A tryptophan, set just after a proline in a loop, is the landmark of this site on an N-acetyltransferase domain-containing protein from a Gammaproteobacteria bacterium. Helices and several strands complete the surface, which was offered a nanobody of 122 residues. All structures and outcomes described here came from prediction, and none from experiment.

The target: MNLAKKSLATSFTTKRLIVRCHEKNDMEPLYEAARESIKQVYPFLPWCHPNYKKNDSKIWLEHSASQWASNNAYNFAIYDKLSGRFIGGCGLNRIDDHPVANLGYWIRSSEMNKGYATEAAIGLIEYGFRNLSFFRIEIIMSVNNPASKLVAEKSGGIFEGILKNRLFLHNTLHDAFLYAVTP

The starting nanobody: QVQLQESGGGLVQAGDSLRLSCTTSGSIFSISTMGWFRQAPGEEREFGASISISDYPEYADSVKGRFTISRDNAKNTVYLQMNSLKAEDTAVYYCAAGPLSPVSPDYRYRYWGQGTQVTVSS

Predicted starting complex, target first:
């Protein structure tokens, strides 16, 4: 029963969210969300830099499509199901040629602290196991990022250790917590 | 296969300028943060400068104001203009590429050049 022989679903829903493969029309809402979120997101996700431009969004959307086509990564836009508001992004990045992925996410700053990250992460983990045949999904974050640690825990992540000097953010090495989910 | 090739190193006097170039083969340049790192004999490799896909630079404190990073996407090339060179800038300079990963903090430079020697005599 290999999903590679069938059309792969490019979206899933949760209680409040539609989580779907990026589309060209995501460029403007992605840009707006990134611009509003620099203060909260940039410390831990350097892509969200103070000079973030629409061209950054365009390049990301094109790269995301290429990564889907090559099965290297599966990245999604997150939308509020009822309002259609853009909430953020999430994705699974394949680790080498193993059936293992790294899970990442970000939530626009005006929508933080509403449980969206956890809700999206839980749905994405289920999608990764069911639809992509992953057998391990990792969530890593700087030890200085307690919000992301909490999301990993609430998403069913099991703590596996501290990875010394694992992340390089803004000219500084960070230790990282490693959480993993298995089926 | 992705290959990064540095050039422009050499021997110079303190106070001189030097421009390093790094050309990237393959398709990953346009989606990568490009970086310059350096390693002096007996020392750990250290960050020098980086530049995002949108030309947003970051610099180590030791080189701010003296070094300028830039990129030319049409030539798949990143540059490091090094001015007011000091003896402590003597190192092997490595070019690195970190492809975009905006949803994950797993921001690692995955591709590295072989390095180019810069020697600054005082």
């Amino acid at each position: 029963m290999n999903l590679a022989k069938k059309s792969l679903a490019t979206s899933f829903t949760t209680k409040r969210l539609i989580v779907r493969c990026h589309e060209k029309n995501d460029m403007e809402p992605l840009y707006e969300a990134a611009r509003e979120s620099i203060k909260q997101v940039y410390p831990f996700l350097p892509w969200c830099h103070p000079n973030y431009k629409k061209n950054d969004s365009k390049i990301w959307l094109e790269h995301s499509a290429s990564q889907w086509a090559s099965n290297n990564a599966y990245n999604f836009a997150i939308y509020d199901k009822l309002s259609g508001r853009f909430i953020g992004g999430c994705g699974l990045n394949r680790i080498d040629d193993h059936p293992v992925a790294n899970l990442g996410y970000w939530i626009r700053s005006s929508e933080m602290n509403k449980g969206y990250a956890t809700e999206a992460a839980i749905g994405l983990i289920e999608y990764g196991f069911r639809n992509l045949s992953f057998f391990r999904i990792e969530i890593i974050m700087s030890v200085n990022n307690p919000a992301s640690k909490l999301v990993a825990e609430k998403s069913g992540g099991i703590f596996e250790g501290i990875l010394k000097n694992r992340l390089f953010l803004h000219n500084t090495l960070h230790d990282a917590f490693l959480y993993a989910v298995t089926p | 296969q992705v290959q990064l090739q540095e050039s422009g190193g050499g021997l110079v006097q303190a106070g001189d300028s030097l421009r390093l170039s790094c050309t990237t083969s393959g398709s990953i340049f346009s989606i990568s943060t490009m970086g310059w790192f350096r390693q002096a004999p007996g020392e750990e490799r250290e960050f020098g400068a980086s530049i995002s896909i949108s030309d947003y630079p970051e610099y180590a404190d030791s080189v701010k104001g003296r070094f300028t990073i830039s990129r030319d996407n049409a030539k798949n090339t990143v540059y490091l203009q090094m001015n007011s060179l000091k003896a402590e800038d003597t190192a092997v300079y490595y070019c690195a590429a970190g492809p975009l990963s905006p949803v994950s903090p797993d921001y690692r430079y995955r591709y590295w050049g072989q390095g180019t020697q810069v020697t600054v005599s005082s």

Residues are numbered sequentially along each chain, without an antibody numbering scheme. The starting nanobody laid its CDR3 against that tryptophan, Trp47, and against the target's Trp60 and strands. CDR2 met the target's His49 to Asn51, while two framework phenylalanines rested on the target's Phe168. Each variant was made from the current lead, initially this design, and compared with it.

The first variant changed Tyr56 to Arg and Glu58 to Gly in CDR2, and Arg108 to Lys in CDR3. Predicted affinity fell sharply. Tyr56 had lain against the target's His49, Pro50 and Asn51, and Glu58 had hydrogen-bonded to its Tyr42 and His170; their replacements only grazed the surface. Lys108 found a salt bridge with the target's Asp96, but the pose shifted and the framework lost its hold on Phe168. Stripping CDR2 of its contacts was a plausible cause.

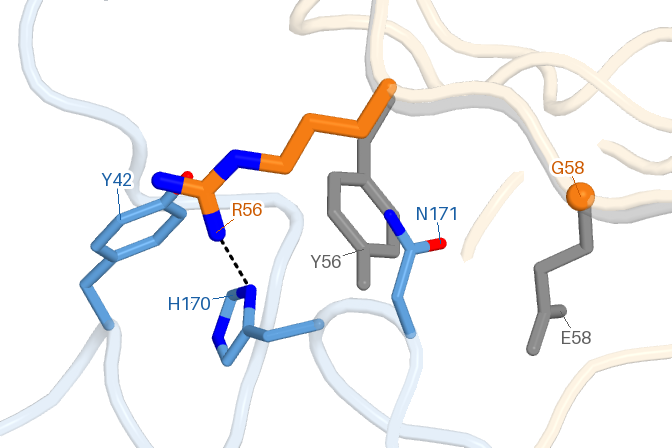
Tyr56 to Arg and Glu58 to Gly near the target's Tyr42, His170 and Asn171, with the old binder laid onto the new pose, old side chains gray, new ones orange and target residues blue. In every panel, a dashed line is a polar contact in that particular model; only those that persist from model to model count as bonds in the text.

Within CDR3, Val103 to Asp and Asp106 to Ala brought a steep fall in predicted affinity. Asp103 kept the valine's contacts with the target's Cys90, Gly104 and Tyr105 and added a hydrogen bond to its Asn75, perhaps too little compensation for sheltering a charge from water. Ala106 gave up a salt bridge with the target's Arg166 and contact with its Ile140.

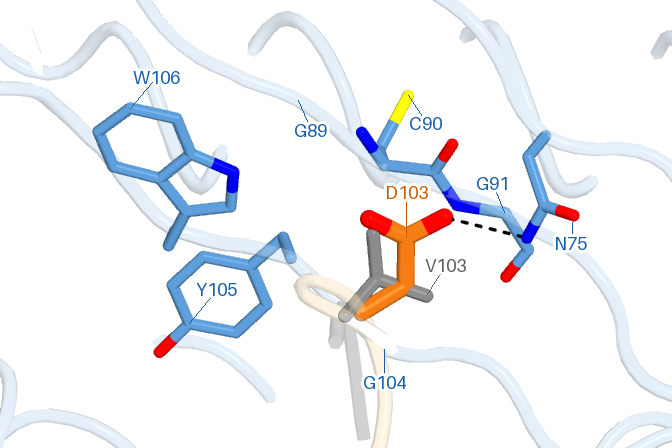
Val103 to Asp beside the target's Asn75, Cys90, Gly104 and Tyr105.

Predicted affinity rose with Pro102 to Phe, a single mutation in CDR3. The proline had touched the target's Trp47 and Trp60 and made a backbone hydrogen bond to Trp47. Phenylalanine preserved all of this and also reached the target's Leu30 and Tyr52, apparently filling a largely aromatic pocket more completely. This variant became the current lead.

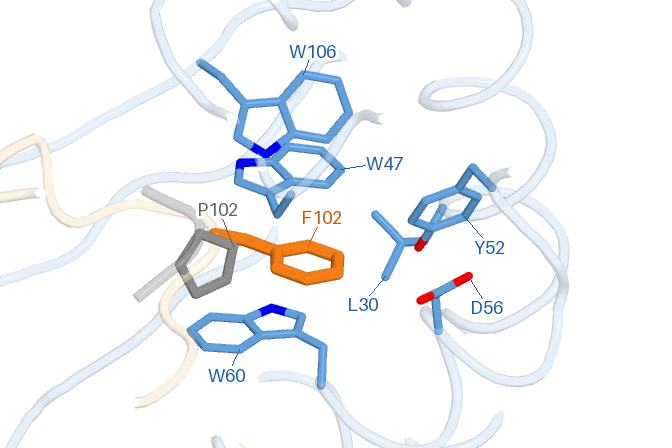
Pro102 to Phe among the target's Leu30, Trp47, Tyr52 and Trp60.

Changing Asp106 to Ser left predicted affinity about level, and the lead stood. The serine merely brushed the target's Arg166 and Leu167, so the salt bridge seemed dispensable. By inference, Asp103 had been the likelier liability in the earlier pair.

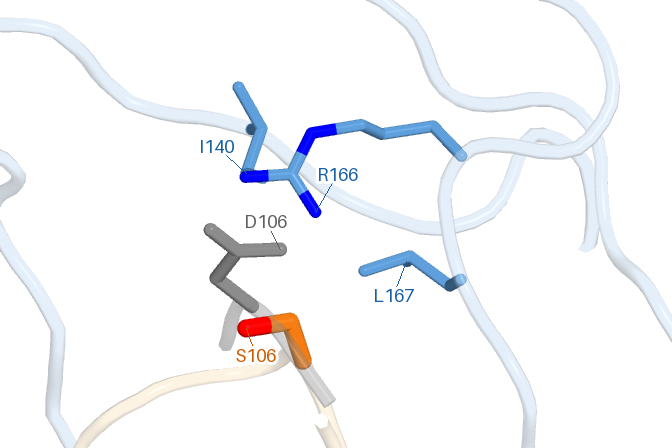
Asp106 to Ser near the target's Ile140, Arg166 and Leu167.

With Asp106 to Glu, predicted affinity again hardly moved. The longer acid retained the salt bridge to the target's Arg166 but lost the contact with its Ile140. Neither interaction appeared to matter much, and the aspartate stayed.

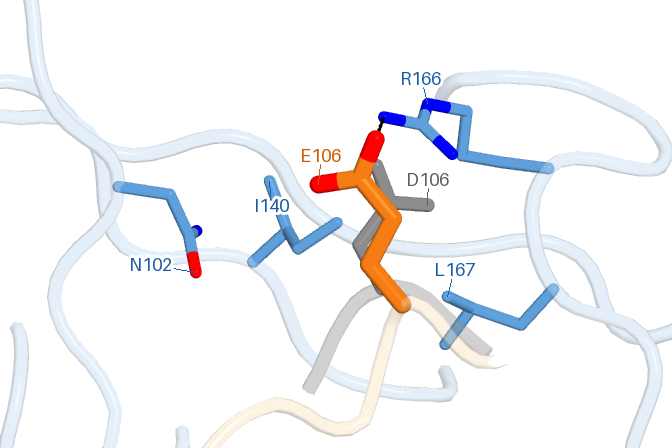
Asp106 to Glu near the target's Ile140 and Arg166.

The next variant combined Ser30 to Met in CDR1 with Leu100 to Arg in CDR3, and predicted affinity fell. Residue 30 only skimmed the target's Ile59 in either form. Leu100, however, had rested on the target's Trp60, which the arginine scarcely reached. The loss of this nonpolar contact was the more evident explanation.

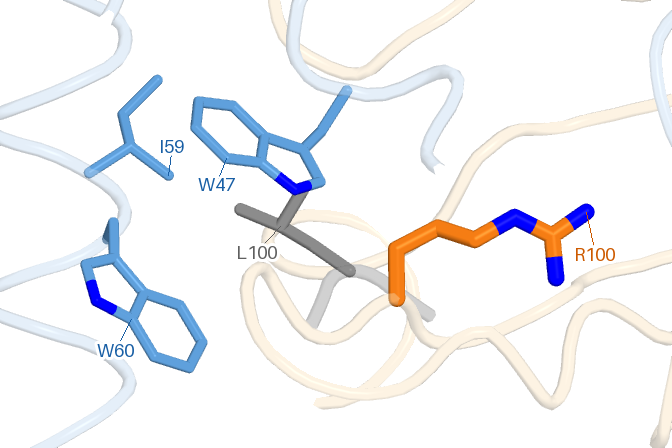
Leu100 to Arg near the target's Trp47, Ile59 and Trp60.

Ile31 to Leu in CDR1 and Pro105 to Asn in CDR3 made no appreciable difference to predicted affinity, and neither was kept. Leucine met the target's His63 as isoleucine had. Asn105 traded the proline's nonpolar contact with the target's Ile140 for a hydrogen bond to that residue's backbone, suggesting that a polar group could be accommodated here.

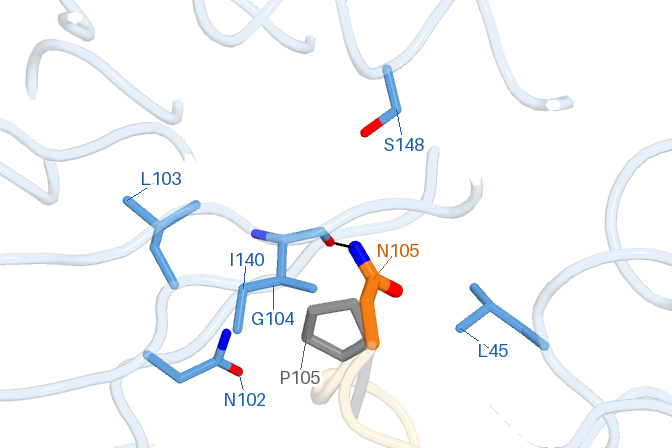
Pro105 to Asn near the target's Leu45, Ile140 and Ser148.

Three CDR3 mutations, Gly98 to Arg, Val103 to Gln and Tyr107 to Val, together raised predicted affinity. Gln103 kept the valine's contacts, extended to the target's Trp60, Asn75 and Gly91, and hydrogen-bonded to the backbone of its Cys90. Unlike aspartate, it offered polarity without charge. Arg98 just reached the target's Pro46, whereas Val107 surrendered the tyrosine's contacts with Pro46 and Leu169 and its backbone bond to Phe168. The glutamine was a plausible contributor, although its effect was not isolated. All three entered the current lead.

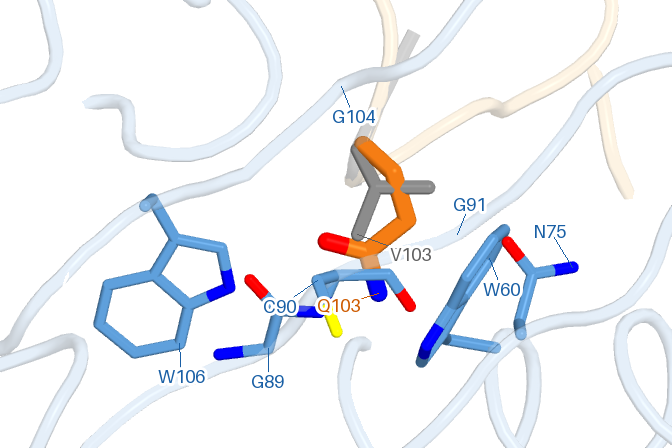
Val103 to Gln among the target's Trp60, Asn75, Cys90 and Gly91.

Predicted affinity fell far below the lead's when Glu58 to Ile in CDR2 was joined with Phe102 to Tyr and Pro105 to Phe in CDR3. Tyr102 stayed in the pocket and added hydrogen bonds to the target's Tyr52 and Asp56 backbone, while Phe105 lay against the target's Leu45 and Leu167. Ile58 touched the target's Phe168 but could not replace the glutamate's bonds to Tyr42 and His170. As in the first variant, removal of Glu58 coincided with a shifted pose and lost framework contacts, which cast suspicion on that mutation.

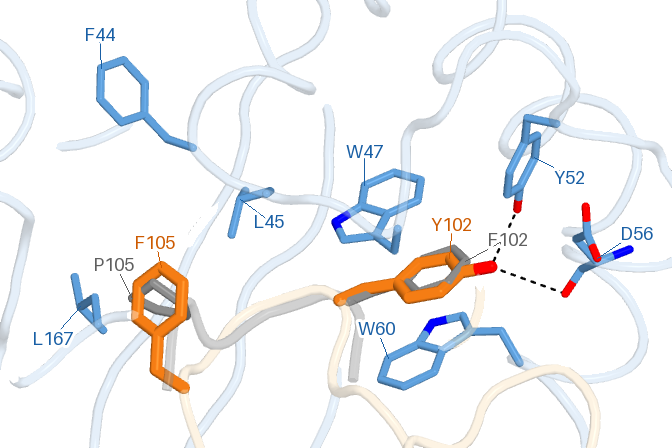
Phe102 to Tyr and Pro105 to Phe with the target's Leu45, Trp47, Tyr52, Asp56, Trp60 and Leu167.

Ser52 to Ile and Ile53 to Val in CDR2, with Leu100 to Thr in CDR3, also produced a large fall in predicted affinity. Ile52 could not make the serine's hydrogen bond to the target's His49. Val53 left the target's Asp56 and Ile59 for His63, and Thr100 lost the leucine's contacts with Ile59 and Trp60. The shorter side chains probably covered this helix less well, and the binder's Phe102 lost touch with Leu30 too.

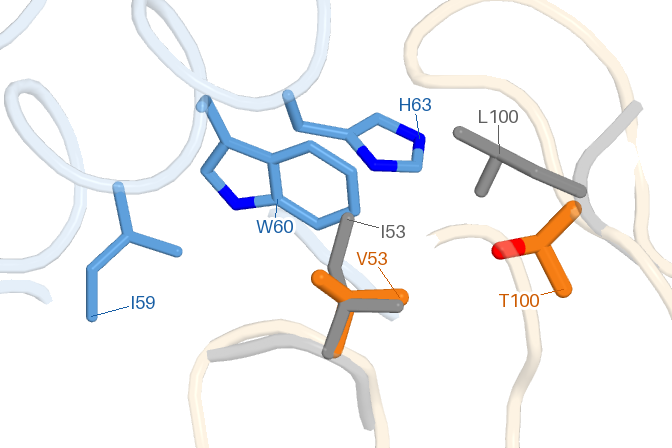
Leu100 to Thr and Ile53 to Val near the target's Ile59, Trp60 and His63, with the old binder laid onto the new pose.

A variant carrying Phe102 to Trp and Arg108 to Lys, both in CDR3, lowered predicted affinity. The indole still met the target's Trp47, Tyr52 and Trp60, but touched its Asp56 instead of Leu30. Lys108, like the arginine, left a positive charge near the target's Arg166. The larger ring may have fitted the pocket less well, though the lysine could have contributed.

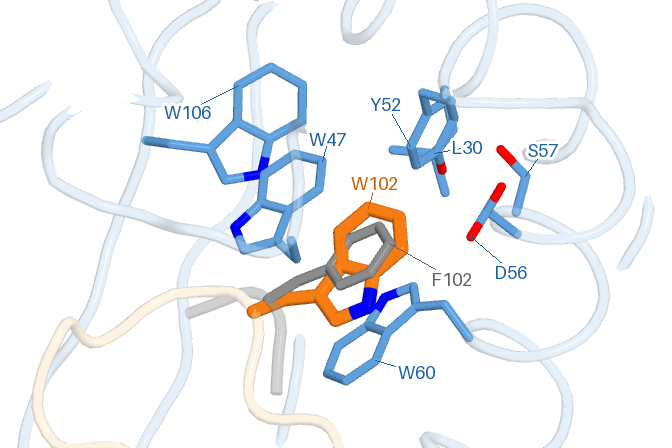
Phe102 to Trp among the target's Leu30, Trp47, Tyr52, Asp56 and Trp60.

When Gln103 to Ser was paired with Pro105 to Lys in CDR3, predicted affinity rose. Serine relinquished several of the glutamine's contacts but hydrogen-bonded to the target's Asn75 and Asn93 and kept the backbone pairing with its Tyr105. The lysine exchanged the proline's contacts with the target's Ile140 and Leu167 for Leu45 and Ser148, and bonded to the backbone of the same Tyr105. The binder's Val107 also gained backbone pairing with Phe168 and contacts with Pro46 and Leu169. Better-matched polar groups may explain the gain, and both mutations passed into the current lead.

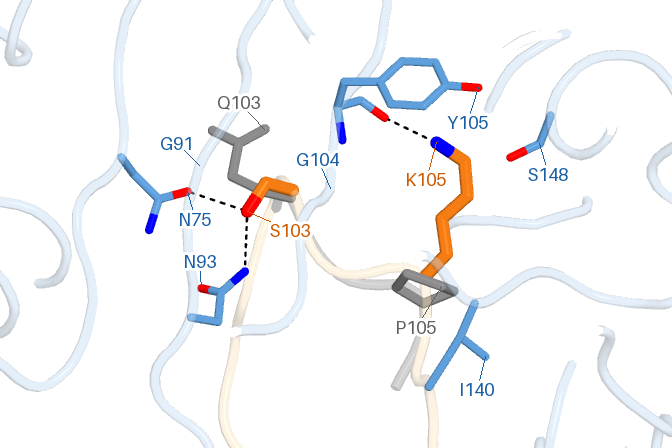
Gln103 to Ser and Pro105 to Lys with the target's Asn75, Asn93, Tyr105 and Ser148.

A fall in predicted affinity followed Ile53 to Tyr in CDR2 with Ser103 to Thr and Val107 to Pro in CDR3. Tyr53 added hydrogen bonds to the target's Trp47 backbone and Asp56. Thr103 retained the serine's bonds to both asparagines but lost backbone pairing with the target's Tyr105. Pro107, having no amide hydrogen to donate, lost the pairing with the target's Phe168. These backbone bonds may have been worth more than the new contacts.

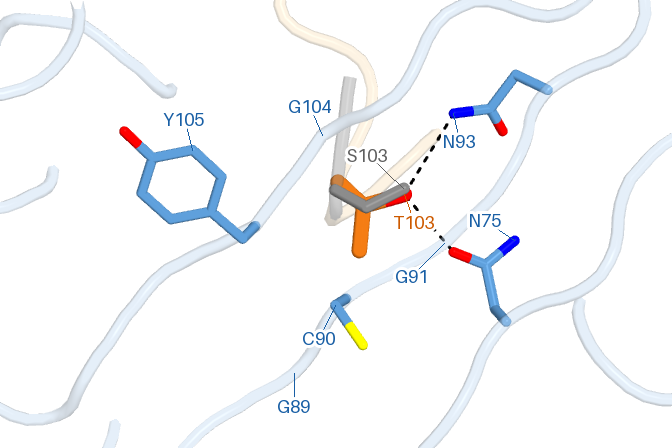
Ser103 to Thr beside the target's Asn75, Gly91, Asn93 and Tyr105.

Ser101 to Tyr and Val107 to Glu, both in CDR3, sent predicted affinity sharply down. Glu107 preserved the valine's contacts, though it placed a charge beside the target's nonpolar Pro46 and Leu169. Tyr101 pressed against the target's Asn93, which serine had only approached, and the neighboring Phe102 lost its contacts with the target's Leu30 and Trp47. The added bulk may have levered the phenylalanine out of place.

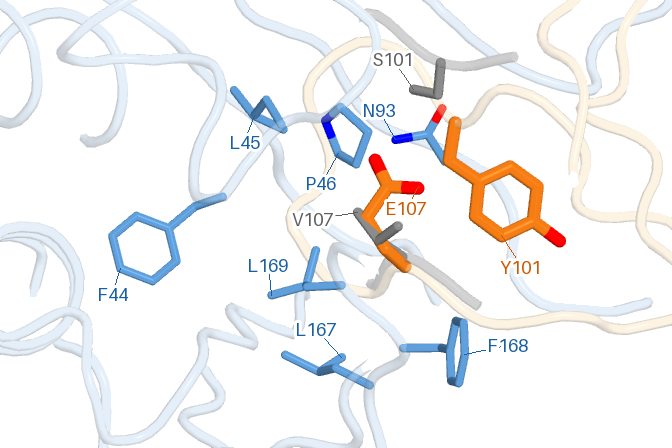
Val107 to Glu and Ser101 to Tyr with the target's Pro46, Asn93, Phe168 and Leu169.

Predicted affinity fell with Ser30 to Tyr and Ile31 to Arg in CDR1, combined with Tyr109 to Ile in CDR3. Residue 30 remained peripheral, and Arg31 kept contact with the target's His63 while adding a hydrogen bond. Ile109 no longer reached the target's Phe168, so the missing aromatic contact was the clearest candidate for the loss.

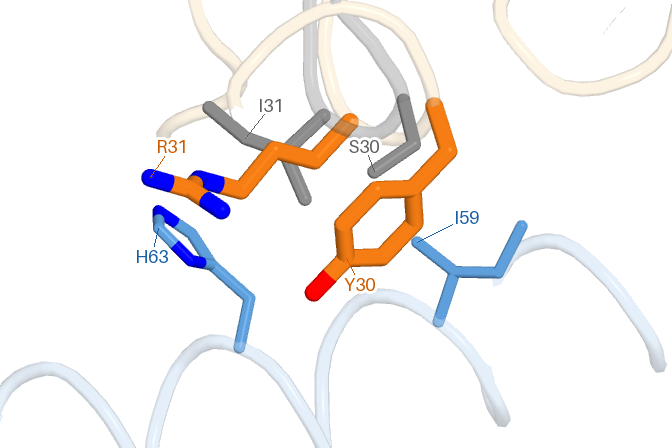
Ile31 to Arg and Ser30 to Tyr near the target's Ile59 and His63.

The best design was therefore the lead formed by Gln103 to Ser and Pro105 to Lys. It differed from the start only in CDR3, at Arg98, Phe102, Ser103, Lys105 and Val107. Its predicted affinity was far higher, and its interface was modelled with confidence.

Its sequence: QVQLQESGGGLVQAGDSLRLSCTTSGSIFSISTMGWFRQAPGEEREFGASISISDYPEYADSVKGRFTISRDNAKNTVYLQMNSLKAEDTAVYYCAARPLSFSSKDVRYRYWGQGTQVTVSS

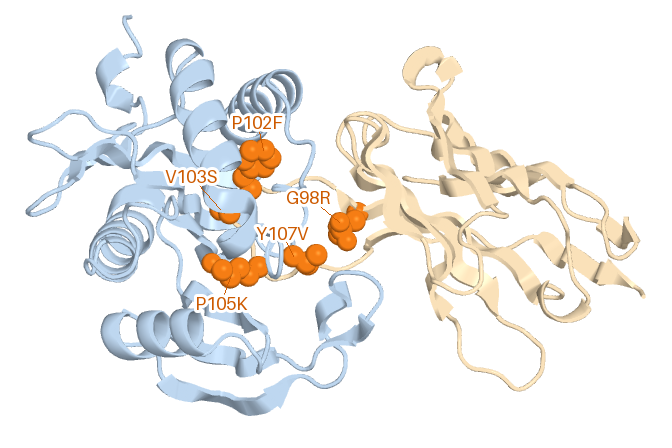
The final complex, with the target pale blue, the binder pale orange and the side chains that differ from the start as orange spheres.

The predictions favored a binder with phenylalanine at 102, seated among the target's Leu30, Trp47, Tyr52 and Trp60, the only gain traced to a single mutation. Evidence from combined mutations favored an uncharged polar residue at 103, lysine alongside it at 105, and intact backbone pairing from 103 and 107 to the target's Tyr105 and Phe168. It also supported keeping the binder's Leu100 against Trp60, Tyr56 on the His49 loop, Glu58 bonded to Tyr42 and His170, and aromatic residues around Phe168. Binder position 106 tolerated either serine or an acid. The choices to avoid, each seen only alongside other mutations, were an acid at 103 or 107, proline at 107, bulk at 101, a ring larger than phenylalanine at 102, and new contacts gained at the expense of established ones.